The starting design is an 89-residue helical minibinder with no settled position on its target, the small ribosomal subunit protein eS6 of Halorubrum lacusprofundi, so none of its residues can be assigned a contact. All structures and binding effects here are computed rather than measured, and may be mistaken.

Target: MAEFKVVIADPNTGETFQREVDGQDANRFLGRDIGDEIGGDAVGLSEHTIAITGGSDETGRPMREDVSGTRLKELLLEGGVGFEPSREGERKRITVRGREIDNDVAQINVSVVEGDDVAAALGEGDADADDADEE

Starting design: SMTLEEFLELSEEELRKYVKKFAEKYLEGKKNGKDFYGPIYTPEALQTYFLFWMRINFGLDFKDKEERKKAKEKTEKVIEEVFKEYFLQ

Here is the predicted structure of the unmutated complex.
Amino acid sequence: MAEFKVVIADPNTGETFQREVDGQDANRFLGRDIGDEIGGDAVGLSEHTIAITGGSDETGRPMREDVSGTRLKELLLEGGVGFEPSREGERKRITVRGREIDNDVAQINVSVVEGDDVAAALGEGDADADDADEE
Amino acid sequence: SMTLEEFLELSEEELRKYVKKFAEKYLEGKKNGKDFYGPIYTPEALQTYFLFWMRINFGLDFKDKEERKKAKEKTEKVIEEVFKEYFLQ
Repeated sequence: MAEFKVVIADPNTGETFQREVDGQDANRFLGRDIGDEIGGDAVGLSEHTIAITGGSDETGRPMREDVSGTRLKELLLEGGVGFEPSREGERKRITVRGREIDNDVAQINVSVVEGDDVAAALGEGDADADDADEE
Repeated sequence: SMTLEEFLELSEEELRKYVKKFAEKYLEGKKNGKDFYGPIYTPEALQTYFLFWMRINFGLDFKDKEERKKAKEKTEKVIEEVFKEYFLQ
């Protein structure tokens, strides 16, 4: 049974929101790739469209748009991609996850591409009033 | 290589230096068209990629999701501050 933490970015305000989805809502993400746009109703944004911008699994392996499918893939990293070689020509094998969402994904990052007032649509301010965010 | 215990013992100042270093390298990579990581639109994305960068460059591995959760909690404040400084307009 799929469950995801969906992190929602509102590019107009710079605000972010989090929703946990399961059941039918989670199924809306299964089989989708980084770059796909879907209706936001899966995260409570019925008047919005969201784009999948990334994700990661429970161990923190990031999804890569340039790796197809749902599999773990070893990449050879060379300098200039956040890897600092200790000697010239050094490469490092690192495991990443493909661009397709499956049950092993834990977090999905999305950005709102159509629709305004994301905070209002999500009911923020009511549900989060008892969080310790006031200072 | 850095253990989880060593990571959790970092001072806030030391941790901020690591997170800022990652943010600067990420932004430099984006400018040069050499990005390994996905976009950083949220503090959570920054956190995820930062911890992966620590795995790549310093060997900070987690044996289970509880260890990863501890590392995430350790970084939460610094991640939010660095995100606002480097990524939020």

Each candidate mutates the working design, the best binder so far.

What happens with p.Asn57Phe in helix 3 and p.Leu88Gln in a loop?

Prediction: Modelled binding stays just as poor. The added aromatic ring comes with no reliable placement.

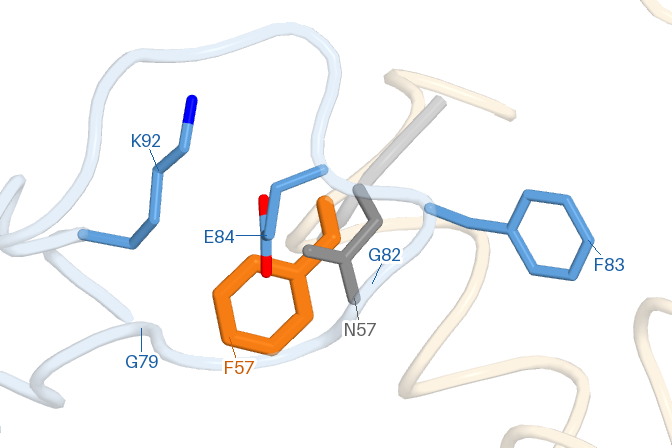
Close-up of p.Asn57Phe, old side chain gray and new orange, with target Phe83, Glu84 and Lys92 in blue. Only one of the repeated predictions is pictured each time, with dashes for its possible hydrogen bonds; a bond that most other predictions lack is treated as absent in the text.

What does p.Ile56Val, shortening a hydrophobic side chain in helix 3, do?

Prediction: Predicted affinity remains low, and the binder's position is still uncertain.

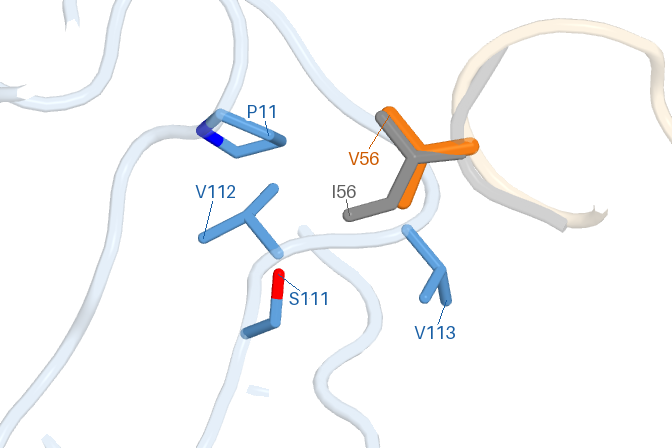
p.Ile56Val, with the old binder superimposed on the new pose, near target Pro11, Ser111 and Val113.

And if that position turns polar, with p.Ile56Gln?

Prediction: Computed binding is equally poor. Without a defined interface, neither substitution reveals what this position prefers.

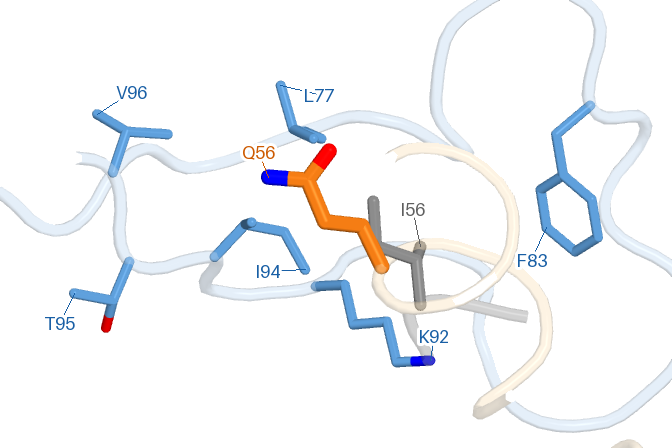
p.Ile56Gln with target Leu77, Phe83 and Ile94.

What follows when p.Phe36Gln and p.Tyr41Ser replace two loop aromatics?

Prediction: Expected affinity is as low as before, with no clear binding site.

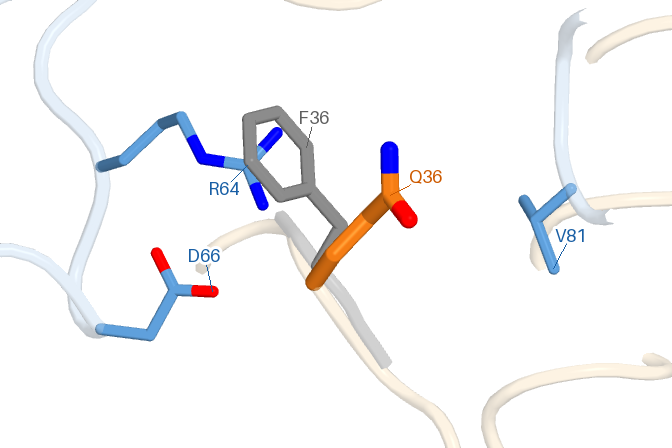
p.Phe36Gln, with the old binder overlaid on the new pose, near target Arg64, Asp66 and Val81.

How do p.Lys25Tyr in helix 2 and p.Thr42Asn in a loop fare?

Prediction: They leave predicted binding unimproved and the placement unresolved.

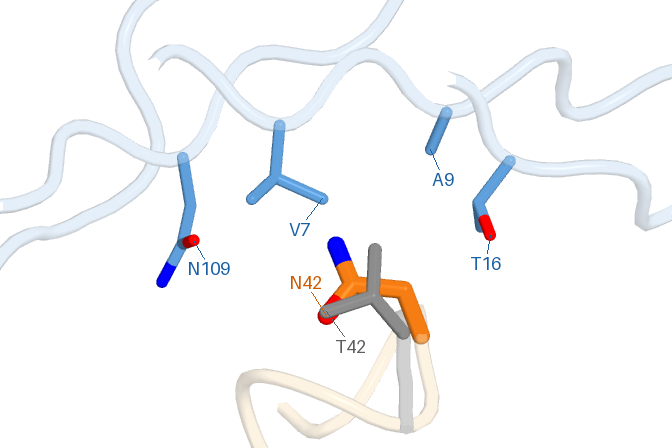
p.Thr42Asn with target Val7, Ala9 and Thr16.

What about p.Glu44Leu, removing a charge from helix 3, together with p.Leu88Thr?

Prediction: Modelled affinity stays poor, and no trustworthy contacts emerge.

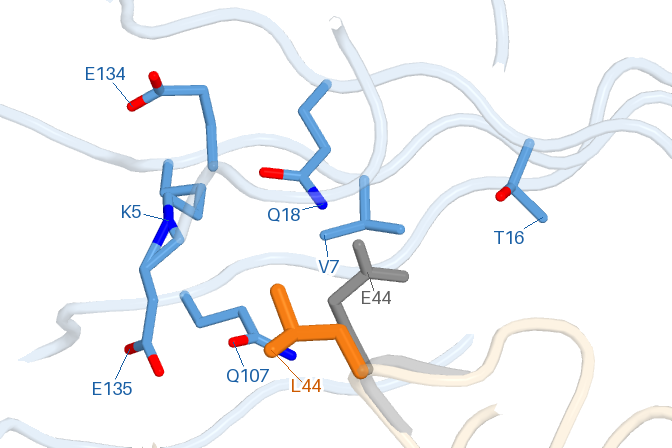
p.Glu44Leu with target Lys5, Val7 and Gln18.

What if helix 3 takes one small and one bulky side chain, through p.Glu44Ser and p.Asn57Trp?

Prediction: Predicted affinity is about the same, and the binder remains unsettled.

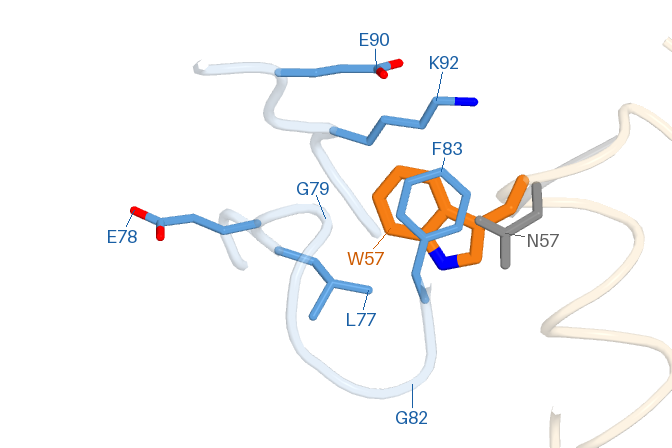
p.Asn57Trp with target Leu77, Phe83 and Lys92.

What do two leucines in that helix, p.Phe52Leu and p.Asn57Leu, do?

Prediction: Binding is expected to be just as weak, again without a dependable arrangement.

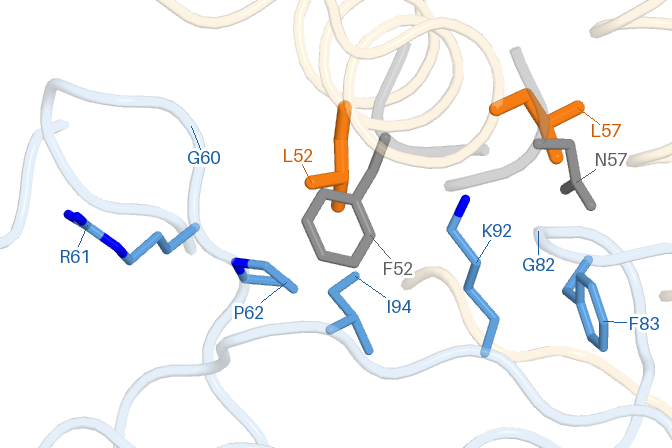
p.Phe52Leu and p.Asn57Leu with target Pro62, Phe83 and Ile94.

How does the binder respond to two amides, p.Lys25Asn and p.Phe52Gln?

Prediction: Computed affinity stays low and the pose doubtful. The starting sequence is still the working design.

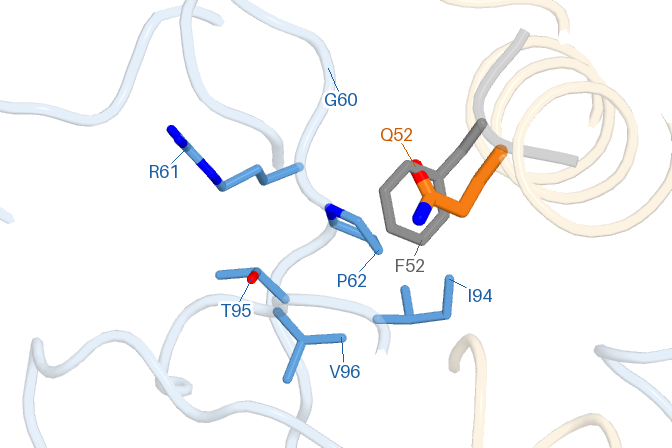
p.Phe52Gln with target Pro62, Ile94 and Val96.

What happens with p.Lys63Pro, in the loop between helices 3 and 4?

Prediction: Predicted affinity increases greatly, and this becomes the working design. The binder now adopts a defined position, yet its Pro63 makes no consistent target contact. Proline restricts the backbone, so it may shape the loop and help other residues meet the target.

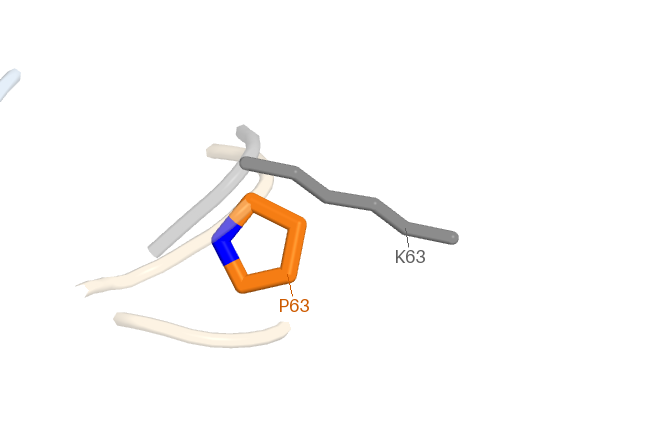
p.Lys63Pro, with no target residue near enough to draw.

Binder Lys25 lies against target Glu84 and forms a salt bridge with it, while Trp53 in helix 3 grazes target Val81, Gly82 and Glu84. What do p.Lys25His and p.Trp53Val do?

Prediction: The pair is predicted to diminish binding sharply and is discarded. The defined pose disappears. Histidine, usually neutral, is probably a poor partner for glutamate, and losing tryptophan's bulk may disturb the binder's own packing. Either could be responsible.

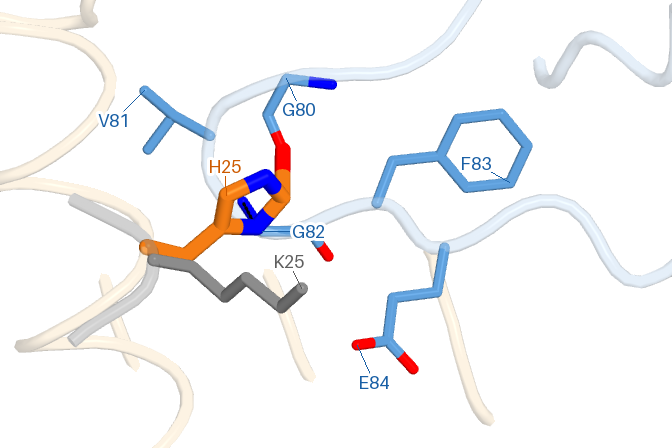
p.Lys25His with target Val81, Gly82 and Glu84.

Binder Thr42 rests on target strand residues Val7, Ala9 and Thr16, and Ala45 in helix 3 brushes target Gln107 and Asn109. What follows from p.Thr42Asn and p.Ala45Leu?

Prediction: Predicted affinity decreases steeply, and neither mutation is kept. The binder again lacks a reliable position. Perhaps this close approach to the strands needs threonine's branched shape, alanine's small size, or both.

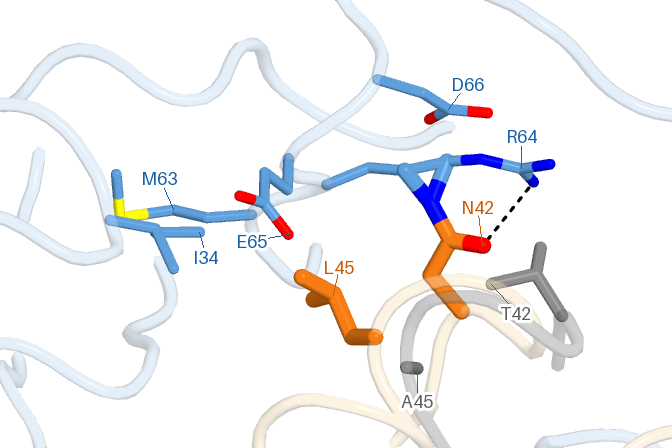
p.Thr42Asn and p.Ala45Leu, with the old binder overlaid on the new pose, near target Met63, Arg64 and Glu65.

Binder Glu44 touches target Val7 and Gln18, hydrogen-bonding to the latter, and Arg68 in helix 4 leans on target Thr59. How do p.Glu44Asn and p.Arg68Leu fare?

Prediction: Together they are predicted to boost binding, and both carry forward. Asn44 retains only Val7, while Leu68 covers target Thr59 and Gly60. Elsewhere, binder Phe52 loses contact with target Arg61, and binder Lys72 no longer sits near the like charge of target Lys5. An uncharged side chain may fit the Thr59 loop better, though this pair alone cannot show that.

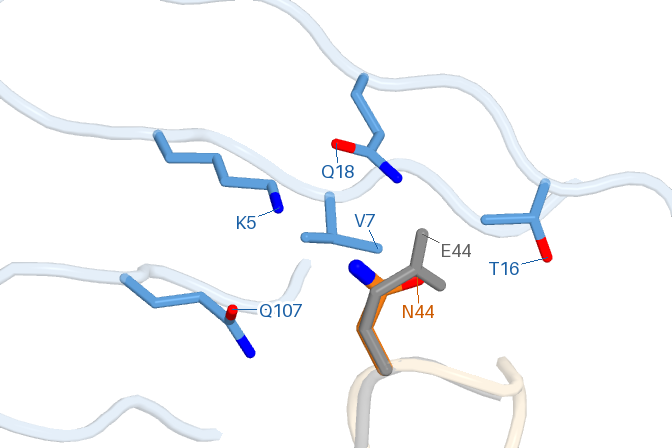
p.Glu44Asn with target Val7, Thr16 and Gln18.

Binder Leu68 meets target Thr59 and Gly60, while its neighbour Lys69 has no regular target partner. What about p.Leu68Tyr with p.Lys69Glu?

Prediction: Predicted affinity increases, and both join the working design. Tyr68 touches the same residues, and Glu69 has no lasting contact. The gain comes even as binder Arg55 and Lys72 approach the like charges of target Arg61 and Lys5, respectively. The contacts do not explain it; a flat ring may lie well over glycine, or the charge reversal may act indirectly.

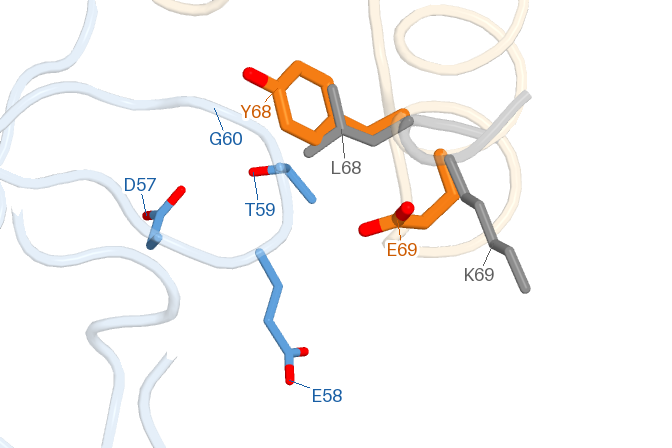
p.Leu68Tyr and p.Lys69Glu with target Glu58, Thr59 and Gly60.

Binder Lys25 pairs with target Glu84. Binder Phe36 nestles against target Arg64, Leu77, Val81 and Gly82, its backbone hydrogen-bonded to Arg64. What happens with p.Lys25Tyr and p.Phe36Thr?

Prediction: This candidate is predicted to diminish binding, so the working design stands. Tyr25 touches Val81 and Gly82 and hydrogen-bonds to their backbone, but the salt bridge is gone. Thr36 keeps the backbone bond and adds a side-chain bond to Arg64, but loses the ring's packing. Binder Lys34 and Trp53 pick up Val81 and Gly82, respectively, while binder Tyr41 leaves target Thr53. The new hydrogen bonds apparently cannot repay the lost charge pair, hydrophobic contact, or both.

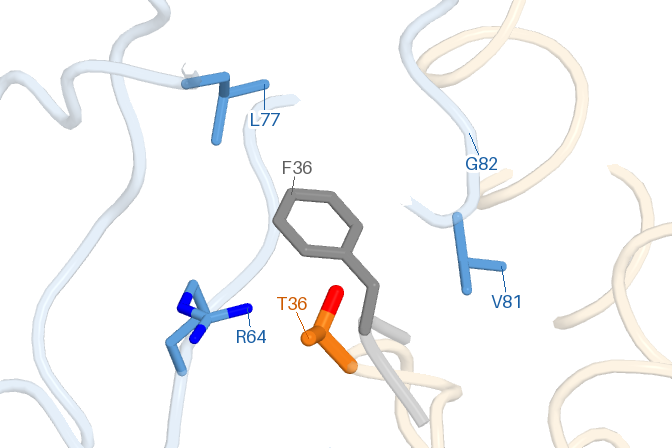
p.Phe36Thr with target Arg64, Leu77, Val81 and Gly82.

In the binder's loop, Tyr37 touches target Gly82, and Tyr41 lies on target Thr53 and Ser111. What do p.Tyr37Phe and p.Tyr41Leu do?

Prediction: Modelled affinity is essentially unchanged, and neither is adopted. Phe37 shifts to target Pro62 and Leu41 to target Ala9. Binder Lys21 gains a salt bridge to target Glu84, binder Lys34 reaches target Val81, and binder Phe36 trades target Gly82 for Leu75. The exchanges seem to balance, suggesting neither hydroxyl is essential.

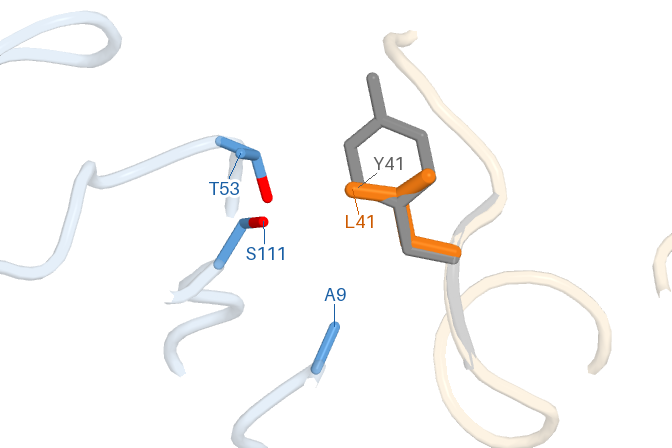
p.Tyr41Leu with target Ala9, Thr53 and Ser111.

Binder Asn44 rests on target Val7. What follows from the reversion p.Asn44Glu?

Prediction: Predicted affinity holds about level, so Asn44 stays. Glu44 keeps Val7 and restores the hydrogen bond to target Gln18; binder Lys34 meets target Val81, and binder Lys72 parts from target Lys5. Since either residue serves here, the earlier gain probably owed more to p.Arg68Leu, although the surrounding sequence has since changed.

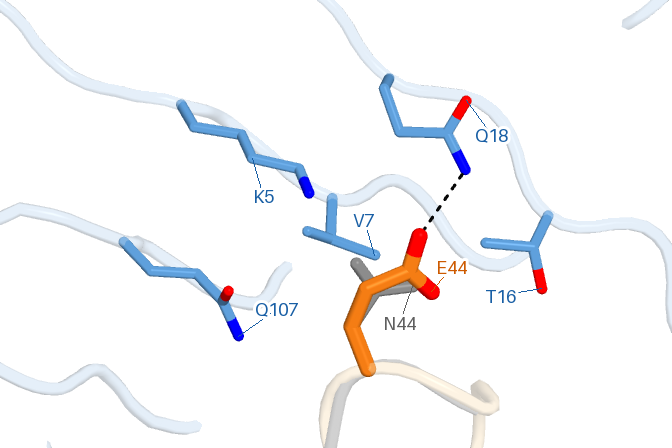
p.Asn44Glu with target Lys5, Val7 and Gln18.

The best design overall carries p.Glu44Asn, p.Lys63Pro, p.Arg68Tyr and p.Lys69Glu, with a confidently modelled interface and predicted binding far above the start.

Final design: SMTLEEFLELSEEELRKYVKKFAEKYLEGKKNGKDFYGPIYTPNALQTYFLFWMRINFGLDFPDKEEYEKAKEKTEKVIEEVFKEYFLQ

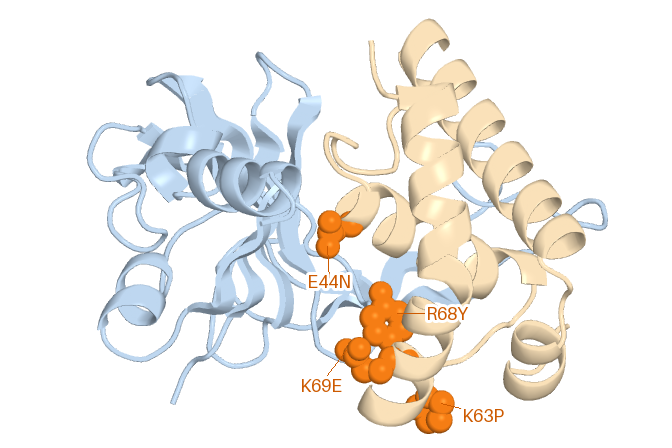
The final complex, target pale blue and binder pale orange, with side chains that differ from the start as orange spheres.

What, then, does this target want from a binder? The predictions favor proline at binder position 63, probably for loop shape, and an uncharged, bulky residue at 68 against target Thr59 and Gly60, best as tyrosine accompanied by Glu69. They also favor a positive charge at 25 facing target Glu84, an aromatic ring at 36 against target Arg64, Leu77 and Val81, compact residues at 42 and 45 over the strands, and tryptophan at 53, though this evidence comes from paired mutations.

In the final model, binder Phe52 and Ile56 together cover the target's hydrophobic Pro62, Leu77, Phe83, Ile94 and Val96, while binder Thr48, Arg55 and Asn57 supply hydrogen bonds. These roles are read from the structure, with no substitutions tested once the pose is defined.

Binder positions 37, 41 and 44 tolerate some variation. The predictions argue against enlarging the residues at 42 and 45 together, and against trading the salt bridge and aromatic packing for extra hydrogen bonds.